# Supplementary Note: Sequence Changes in a Nanobody Against an Archaeal Thymidylate Kinase

The most distinctive residue of the site is a tryptophan on a strand of the target, a broad aromatic surface with a phenylalanine before it and a cysteine two places after it. The target is a probable thymidylate kinase from Archaea, an enzyme family that phosphorylates dTMP to dTDP. All structures and binding effects described here were inferred by computation; none was observed in an experiment.

Target sequence: MFIVFEGIDGSGKTTQSGLLAKKLNAFWTCEPSNSSVGKLIREILSGKIKVDDKTLALLFAADRVEHTKLIKEELKRRDVVCDRYLYSSIAYQSIAGVDEDFIKSINRYALKPDVVFLLIVDIETALKRVKTKDIFEKKDFLEKVQNKYLELAEEYNFIVIDTTKKSINEIHKEILEYLKEYNKVYKL

Starting nanobody sequence: QVQLVESGGGSVQAGGSLRLSCAASGNTDLLLNMGWFRQAPGKEREGVAALPYGGGKKYYADSVKGRFTVSLDNAKNTVYLQMNSLKPEDTALYYCAATELAMFEGLLEPEKWDYWGQGTQVTVSA

Structure prediction before any mutation:
């Protein structure tokens, strides 16, 4: 089973994907991956290297092609839980101004997840969790990204979980309940 | 609270092997990573090896790659460090550590870890 977690930074997706992987004895992974391309992407996101927005979108797509090979190999033996995948590229890069059809086209080799959990959060709460100093600039961008994620949730049938004012354990239990109901509906 | 109890330290001649164990007890449900750190006299604590619960990539310091192997028994909440081809420069106090922080970078950075054992001495004689 290929399970993807999506959301803005501060939504709890990394913690929750880790807890689910532990519970399921699944292979945990993330994007950008630990590849050389993934490391380059992290340097760009940190501001150490500046590139055109289309270049960054292509780098994410390239990293995803190789990362998807690893995901397919692990799926032969166990479930895979992935922190960020295709929908991060659509949400972030389209809001950054890259044409959405272009983003979808360059990612045509991406694997279709069985389940996507979208973790949403009050923007003010998210910003406190990541301790940013330039709250106004990041606030406007993060609001647009989360709204884009909610549009994708309707298009691709994500399971949406609001993490605002919920404990780590409450959210984890909610995820387990949704996954239990998913398995009951789609497994004979 | 999480408690960490190391065992398996001791003295060995260069080229020898030791296996360290660390059992976690208490409120372990939220632990996401376990690992090993070491501190030689007069030096800063440094990361040796770490891995996540559930699966994923193992992390090693460059100085121990190919010689040390970290593993985790999920059912026993126990992390192990198999140390082969030991060198005098491996002499240190070895600490077990655990964290509730999900991370894929900086796992060998001590400041990111929540819980610490008291340490077990490893001494490698020439």
């Amino acid at each position: 089973m290929f399970i993807v977690f999506e959301g803005i930074d501060g939504s709890g997706k990394t913690t929750q994907s880790g807890l689910l992987a532990k519970k399921l004895n699944a292979f945990w992974t993330c994007e950008p991956s630990n590849s050389s391309v993934g490391k380059l992407i992290r340097e760009i996101l940190s501001g150490k290297i500046k590139v055109d927005d289309k270049t960054l979108a292509l780098l994410f797509a390239a990293d995803r092609v190789e990362h998807t090979k690893l995901i397919k190999e692990e799926l032969k033996r166990r479930d895979v839980v992935c922190d960020r995948y295709l929908y991060s590229s659509i949400a972030y890069q389209s809001i950054a101004g890259v044409d959405e059809d272009f983003i979808k086209s360059i990612n045509r080799y991406a694997l279709k997840p069985d389940v996507v959990f979208l973790l949403i959060v009050d923007i003010e709460t998210a910003l406190k969790r990541v301790k940013t100093k330039d709250i106004f600039e990041k606030k406007d961008f993060l609001e647009k990204v989360q709204n884009k994620y909610l549009e994708l949730a309707e298009e691709y049938n994500f399971i949406v979980i609001d993490t605002t004012k919920k404990s780590i354990n409450e959210i984890h239990k909610e995820i387990l309940e949704y996954l239990k109901e998913y398995n009951k509906v789609y497994k004979l | 609270q999480v408690q960490l109890v190391e065992s398996g330290g001791g003295s060995v001649q260069a080229g020898g092997s030791l296996r360290l164990s660390c059992a976690a007890s208490g409120n372990t449900d939220l632990l996401l990573n376990m690992g090993w750190f070491r501190q030689a006299p007069g030096k800063e604590r440094e990361g040796v090896a770490a891995l996540p619960y559930g699966g994923g990539k193992k992390y090693y310091a460059d100085s121990v790659k190919g010689r040390f192997t970290v593993s985790l028994d999920n059912a026993k909440n126990t992390v192990y460090l198999q140390m082969n081809s030991l060198k005098p420069e491996d002499t240190a106090l070895y600490y077990c550590a655990a964290t509730e922080l999900a991370m894929f970078e900086g796992l060998l950075e001590p400041e990111k870890w929540d819980y610490w054992g008291q340490g077990t001495q490893v001494t490698v004689s020439a």

Numbering runs sequentially along each chain. The tryptophan is the target's W28, flanked by F27, T29 and C30. Nearby lie the target's helix residues L19 and K22 and the acidic D83. The binder is a single-domain antibody with three variable loops, CDR1 to CDR3. The starting design had no reliable modelled placement on the target, so its contacts could not be assigned.

## 1. L30F + L31V + G54L + G55L

Two mutations fell in CDR1 (L30F, L31V) and two in CDR2 (G54L, G55L). What the old residues touched was unknown. The predicted effect was negative, and the starting design remained the running best. The new side chains had no dependable contacts either. Replacing two glycines with leucines adds bulk and removes flexibility, which may have hurt, but the four changes cannot be separated.

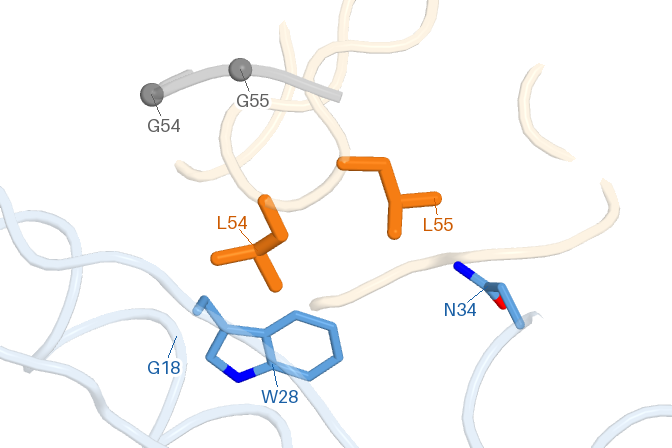
G54L and G55L, with old side chains gray, new ones orange and the target's G18, W28 and N34 blue; the old binder is laid onto the new pose. Each close-up shows one of several predicted models, with close polar atoms joined by dashes; the text follows the consensus of the predictions, so the two can differ.

## 2. L31D + G54P

L31D put an acid in place of a nonpolar CDR1 side chain, and G54P put a rigid proline in place of a flexible CDR2 glycine. Neither original residue had a known partner. Compared with the running best, the predicted effect was again negative, so neither mutation was kept. With the placement still uncertain, lost nonpolar character or lost flexibility is only a possible reason.

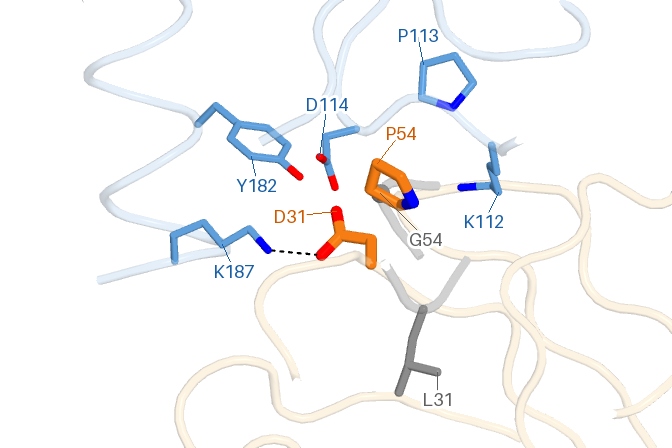
L31D and G54P near the target's K112, P113, D114, Y182 and K187, with the old binder laid onto the new pose.

## 3. D29K + G56D

D29K reversed a charge in CDR1, while G56D introduced one in CDR2. The contacts of D29 and G56 were unresolved. This round had a negative predicted effect, and the running best stood. No trustworthy contacts emerged for K29 or D56; the altered charges may have suited the surface poorly, though nothing in the model confirms it.

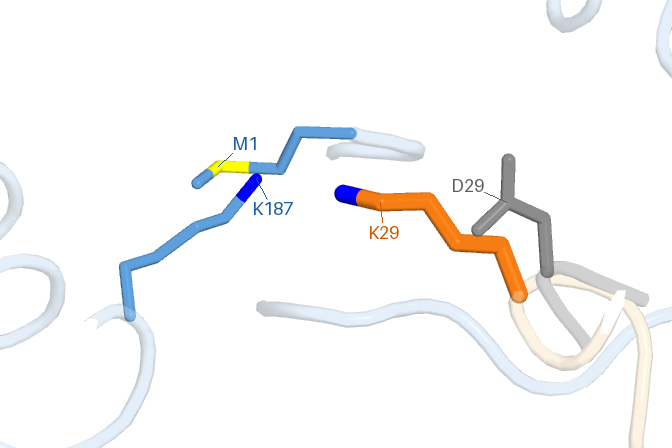
D29K near the target's M1 and K187, with the old binder laid onto the new pose.

## 4. L32V + F104W

L32V shortened a nonpolar CDR1 side chain, and F104W enlarged an aromatic one in CDR3. Neither starting residue could be tied to a target residue. The outcome was a negative predicted effect, and both mutations were dropped. Both changes preserved nonpolar character, so size may have mattered, but the contacts offer no explanation.

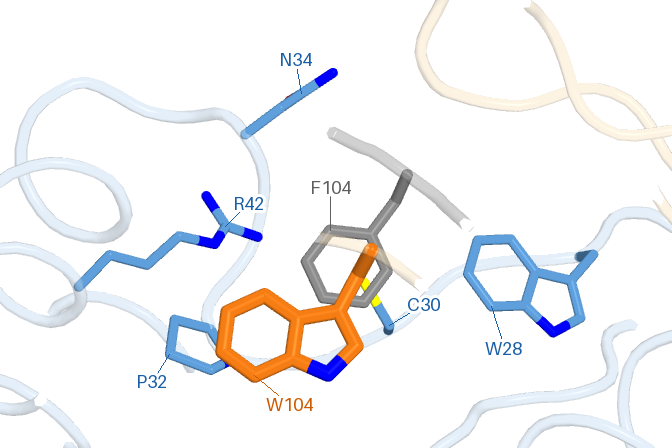
F104W near the target's W28, C30, P32, N34 and R42.

## 5. L31W + G55I

L31W brought a large aromatic ring into CDR1, and G55I a branched side chain into CDR2. The partners of L31 and G55 were not known. Predicted binding moved in the negative direction, leaving the running best unchanged. Added bulk is a plausible cause, yet W31 and I55 had no reliable contacts from which to judge.

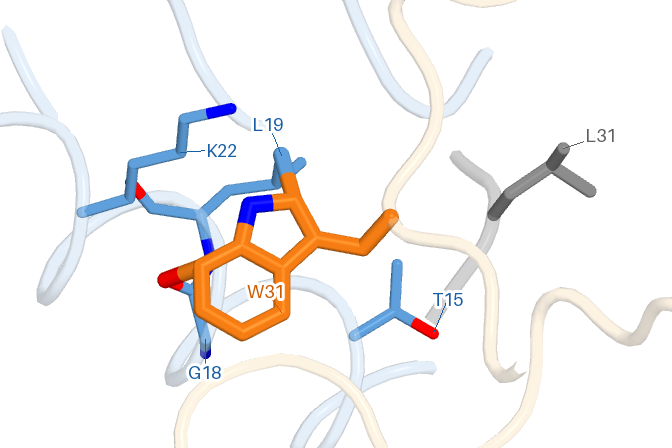
L31W near the target's T15, G18, L19 and K22, with the old binder laid onto the new pose.

## 6. T28L + L32F

Both mutations were in CDR1: T28L exchanged a small polar residue for a nonpolar one, and L32F exchanged an aliphatic side chain for an aromatic ring. The original contacts could not be read. The predicted effect was negative, and neither change was carried forward. Extra nonpolar surface evidently did not help this pair, but the model does not show why.

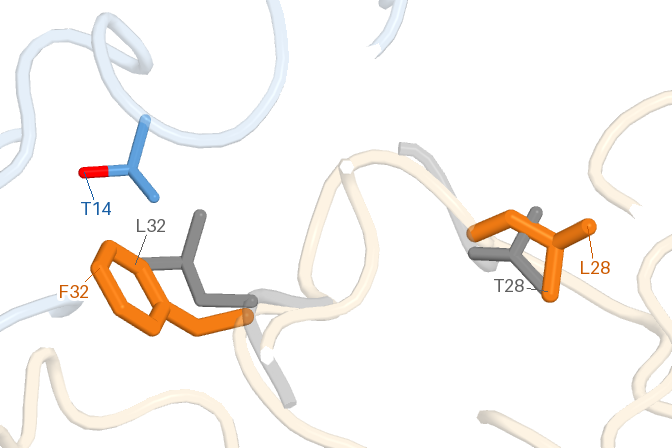
T28L and L32F near the target's T14, with the old binder laid onto the new pose.

## 7. D29G + L30W + Y53M + F104Y

This round spanned all three loops: D29G and L30W in CDR1, Y53M in CDR2 and F104Y in CDR3. No old residue had an assignable contact. Against the running best, the predicted effect was negative, and all four were set aside. The new placement was no more certain, so the loss cannot be assigned to any one mutation.

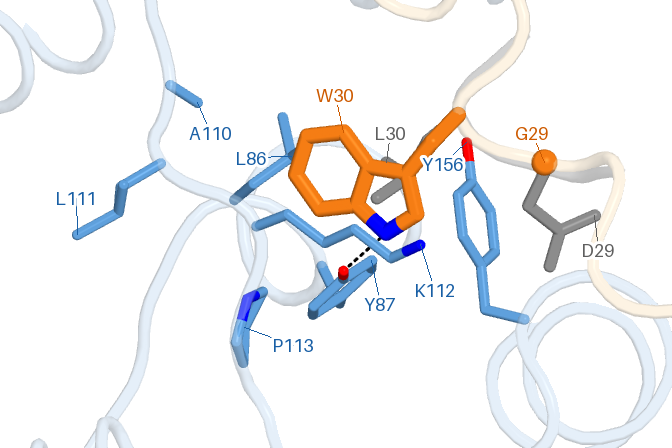
D29G and L30W near the target's L86, Y87, A110, L111, K112, P113 and Y156, with the old binder laid onto the new pose.

## 8. M103L + D114Q

Both mutations lay in CDR3. M103L swapped one nonpolar side chain for another, and D114Q replaced an acid with a neutral polar residue. Their earlier contacts were undefined. The predicted effect was strongly positive, and both entered the running best. L103 made only a slight contact with the target's W28, and Q114 made none that was steady. Direct contacts therefore do not account for the size of the gain, and the two mutations were not tested apart.

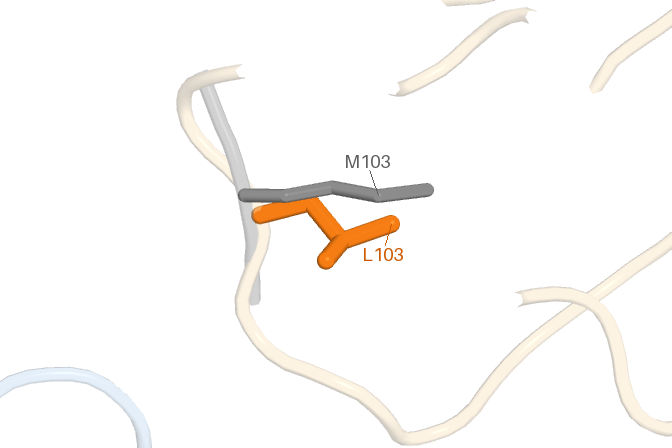
M103L in CDR3, with no target residue close enough to be drawn.

## 9. F104H

In the running best, CDR3 residue F104 packed against the target's W28, T29, C30 and D83. F104H was made alone. Its predicted effect was positive, and H104 was carried forward. Histidine kept the packing on W28, C30 and D83, lost that on T29, and gained a hydrogen bond to D83. A likely reason is that histidine is aromatic and polar at once, suiting a tryptophan beside an acid.

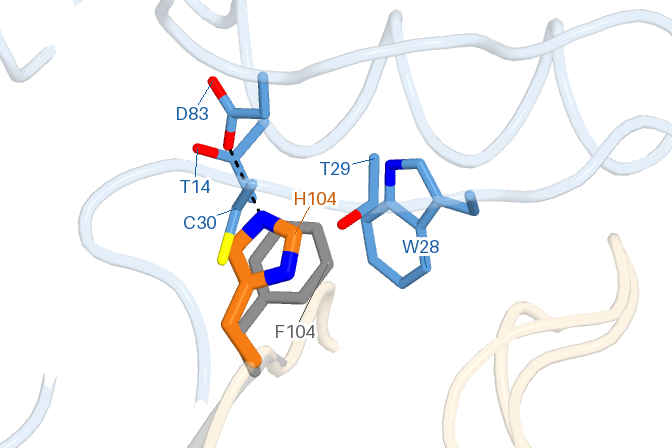
F104H near the target's T14, W28, T29, C30 and D83.

## 10. G56L

CDR2 residue G56 made only slight contact with the target's F27 and W28. G56L was a single mutation. The predicted effect was strongly negative, and G56 stayed. L56 did pack against F27, but G55 lost its backbone hydrogen bond with W28 while G54 gained one, and H104 no longer packed on D83. The added side chain may have shifted the loop unfavorably; the contacts alone do not settle it.

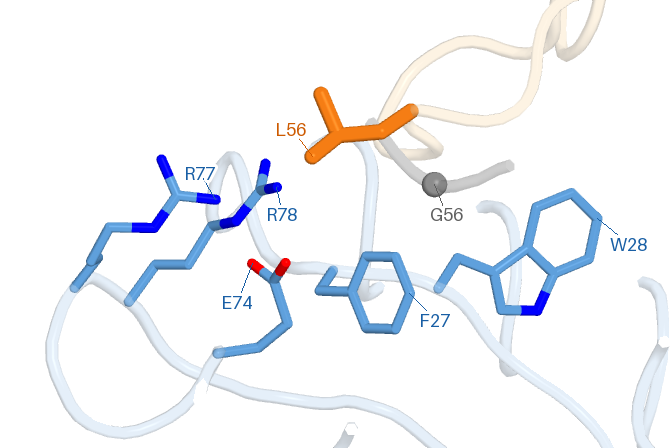
G56L near the target's F27, W28, E74, R77 and R78.

## 11. L30R + L31M + N33S + G54T

In CDR1, L30 packed on the target's L19, L31 made a backbone hydrogen bond to K22, and N33 lightly touched W28. In CDR2, G54 lay lightly against a patch running from A21 to W28 and reaching R78. All four were replaced. The predicted effect was strongly negative, and none was kept. The reliable placement disappeared. Putting a charged arginine where leucine had met L19 may have contributed, but the round does not isolate it.

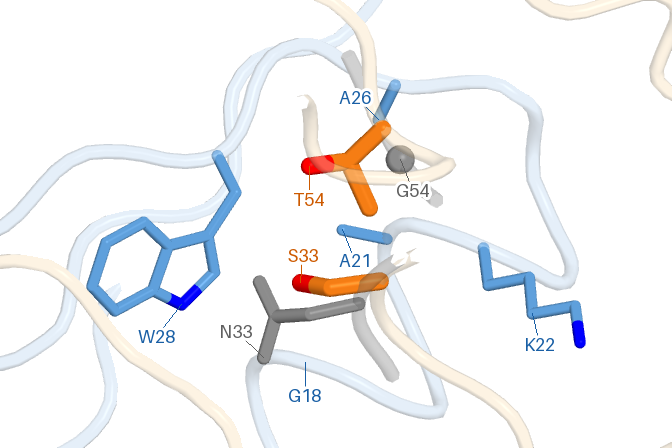
N33S and G54T near the target's G18, A21, K22, A26 and W28.

## 12. L30S + G54F + K57H + A102L

Here L30 again packed on the target's L19, and G54 rested lightly on the same patch. K57 in CDR2 packed on N34, and A102 in CDR3 packed on T14 and W28. With all four changed, the predicted effect was strongly negative, and the running best was retained. No dependable placement survived. Serine offers less nonpolar surface than leucine, while G54F and A102L add bulk; any of these may have contributed.

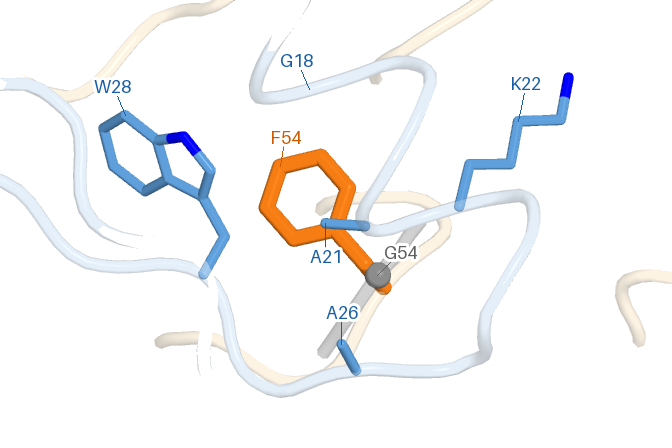
G54F near the target's G18, A21, K22, A26 and W28.

## 13. G56I

G56, still in slight contact with the target's F27 and W28, was replaced alone by a branched nonpolar residue. The predicted effect was strongly negative, so glycine stayed. I56 packed on F27, E74 and R78, but the G55 backbone bond with W28 and the H104 packing on D83 were lost. More contact at position 56 thus did not bring a gain, perhaps because isoleucine's nonpolar side chain met the charged E74 and R78.

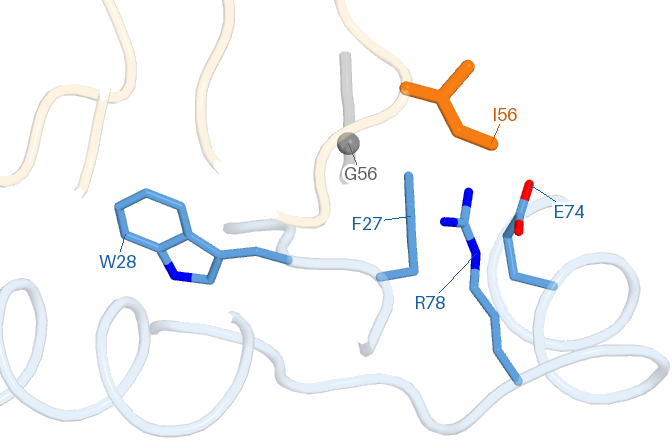
G56I near the target's F27, W28, E74 and R78.

## 14. L31I + N33A

L31 made a backbone hydrogen bond to the target's K22, and N33 lightly touched W28. L31I changed only the shape of a nonpolar side chain, whereas N33A removed a polar one. The predicted effect was positive, and both joined the running best. I31 kept the backbone bond, while A33 had no steady contact. D29's backbone bond to K22, G55's backbone bond with W28 and H104's packing on D83 were all lost, so the contacts do not explain the improvement.

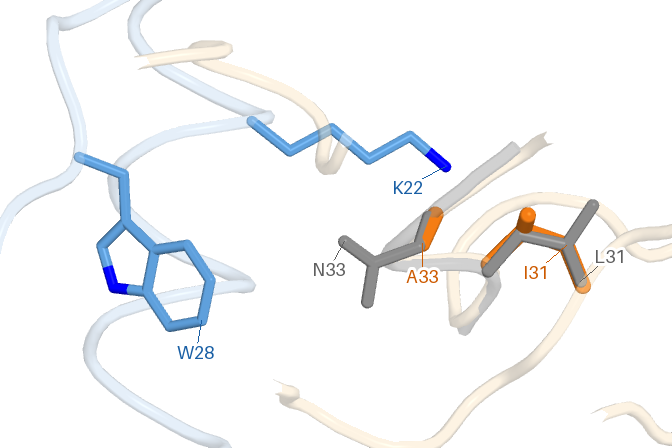
L31I and N33A near the target's K22 and W28.

## 15. L30M + G56I + K57E + P110L

L30 packed on the target's L19, G56 slightly touched F27 and W28, K57 packed on N34, and P110 in CDR3 had no steady contact. All four were changed together. The predicted effect was positive, and all were carried forward. M30 packed on L19 and I168, I56 on F27 and L70, and E57 still on N34; L110 remained without a steady partner. Added nonpolar contact from M30 and I56 is a likely contributor, though no single mutation can be credited.

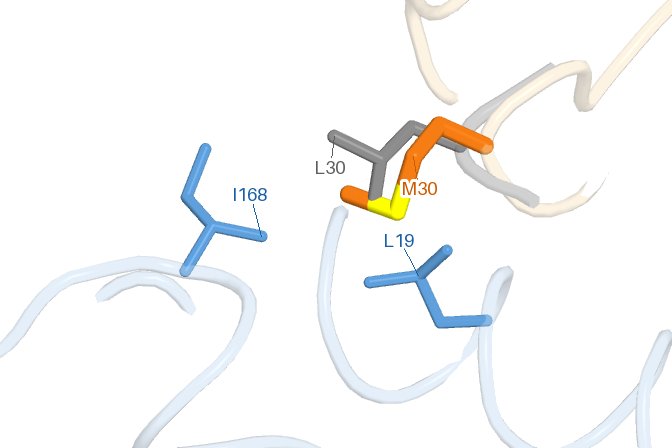
L30M near the target's L19 and I168.

## The overall best design

The design from round 15 was the overall best, with a strongly positive predicted effect relative to the start and a confident modelled interface. It carries L30M, L31I, N33A, G56I, K57E, M103L, F104H, P110L and D114Q.

Final nanobody sequence: QVQLVESGGGSVQAGGSLRLSCAASGNTDMILAMGWFRQAPGKEREGVAALPYGGIEKYYADSVKGRFTVSLDNAKNTVYLQMNSLKPEDTALYYCAATELALHEGLLELEKWQYWGQGTQVTVSA

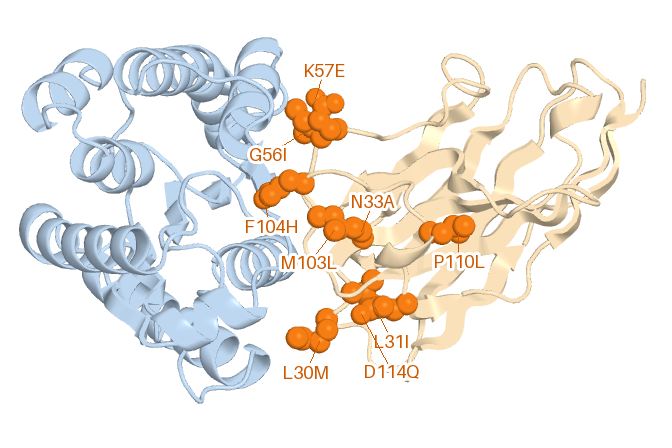
The whole final complex, with the target pale blue, the binder pale orange and the side chains that differ from the start shown as orange spheres.

## What this target wants from a binder

The predictions favor an aromatic, polar side chain at binder position 104: histidine packs on the target's W28 and C30 and hydrogen-bonds to D83. This is the clearest lesson, because F104H was tested alone. Beside it, the small A102 packs on T14 and W28, and P52 also packs on W28.

In CDR1, nonpolar side chains suit positions 30 and 32, where M30 meets L19 and I168, and L32 meets G18, L19 and K22. Arginine, serine and large aromatics at position 30 appeared only in losing combinations. T28 and I31 hold K22 through backbone hydrogen bonds, and the framework residue N74 bonds to K22's backbone and to N25.

In CDR2, G54 is best left as glycine: it makes a backbone bond with W28, and every replacement came in a losing group. Y53 packs on K22, and both lysine and glutamate at position 57 could pack on N34. Position 56 depends on context: leucine and isoleucine were strongly unfavorable alone, yet isoleucine belonged to the final favorable combination. Bulk there should be judged together with its neighbors, not by its own contacts.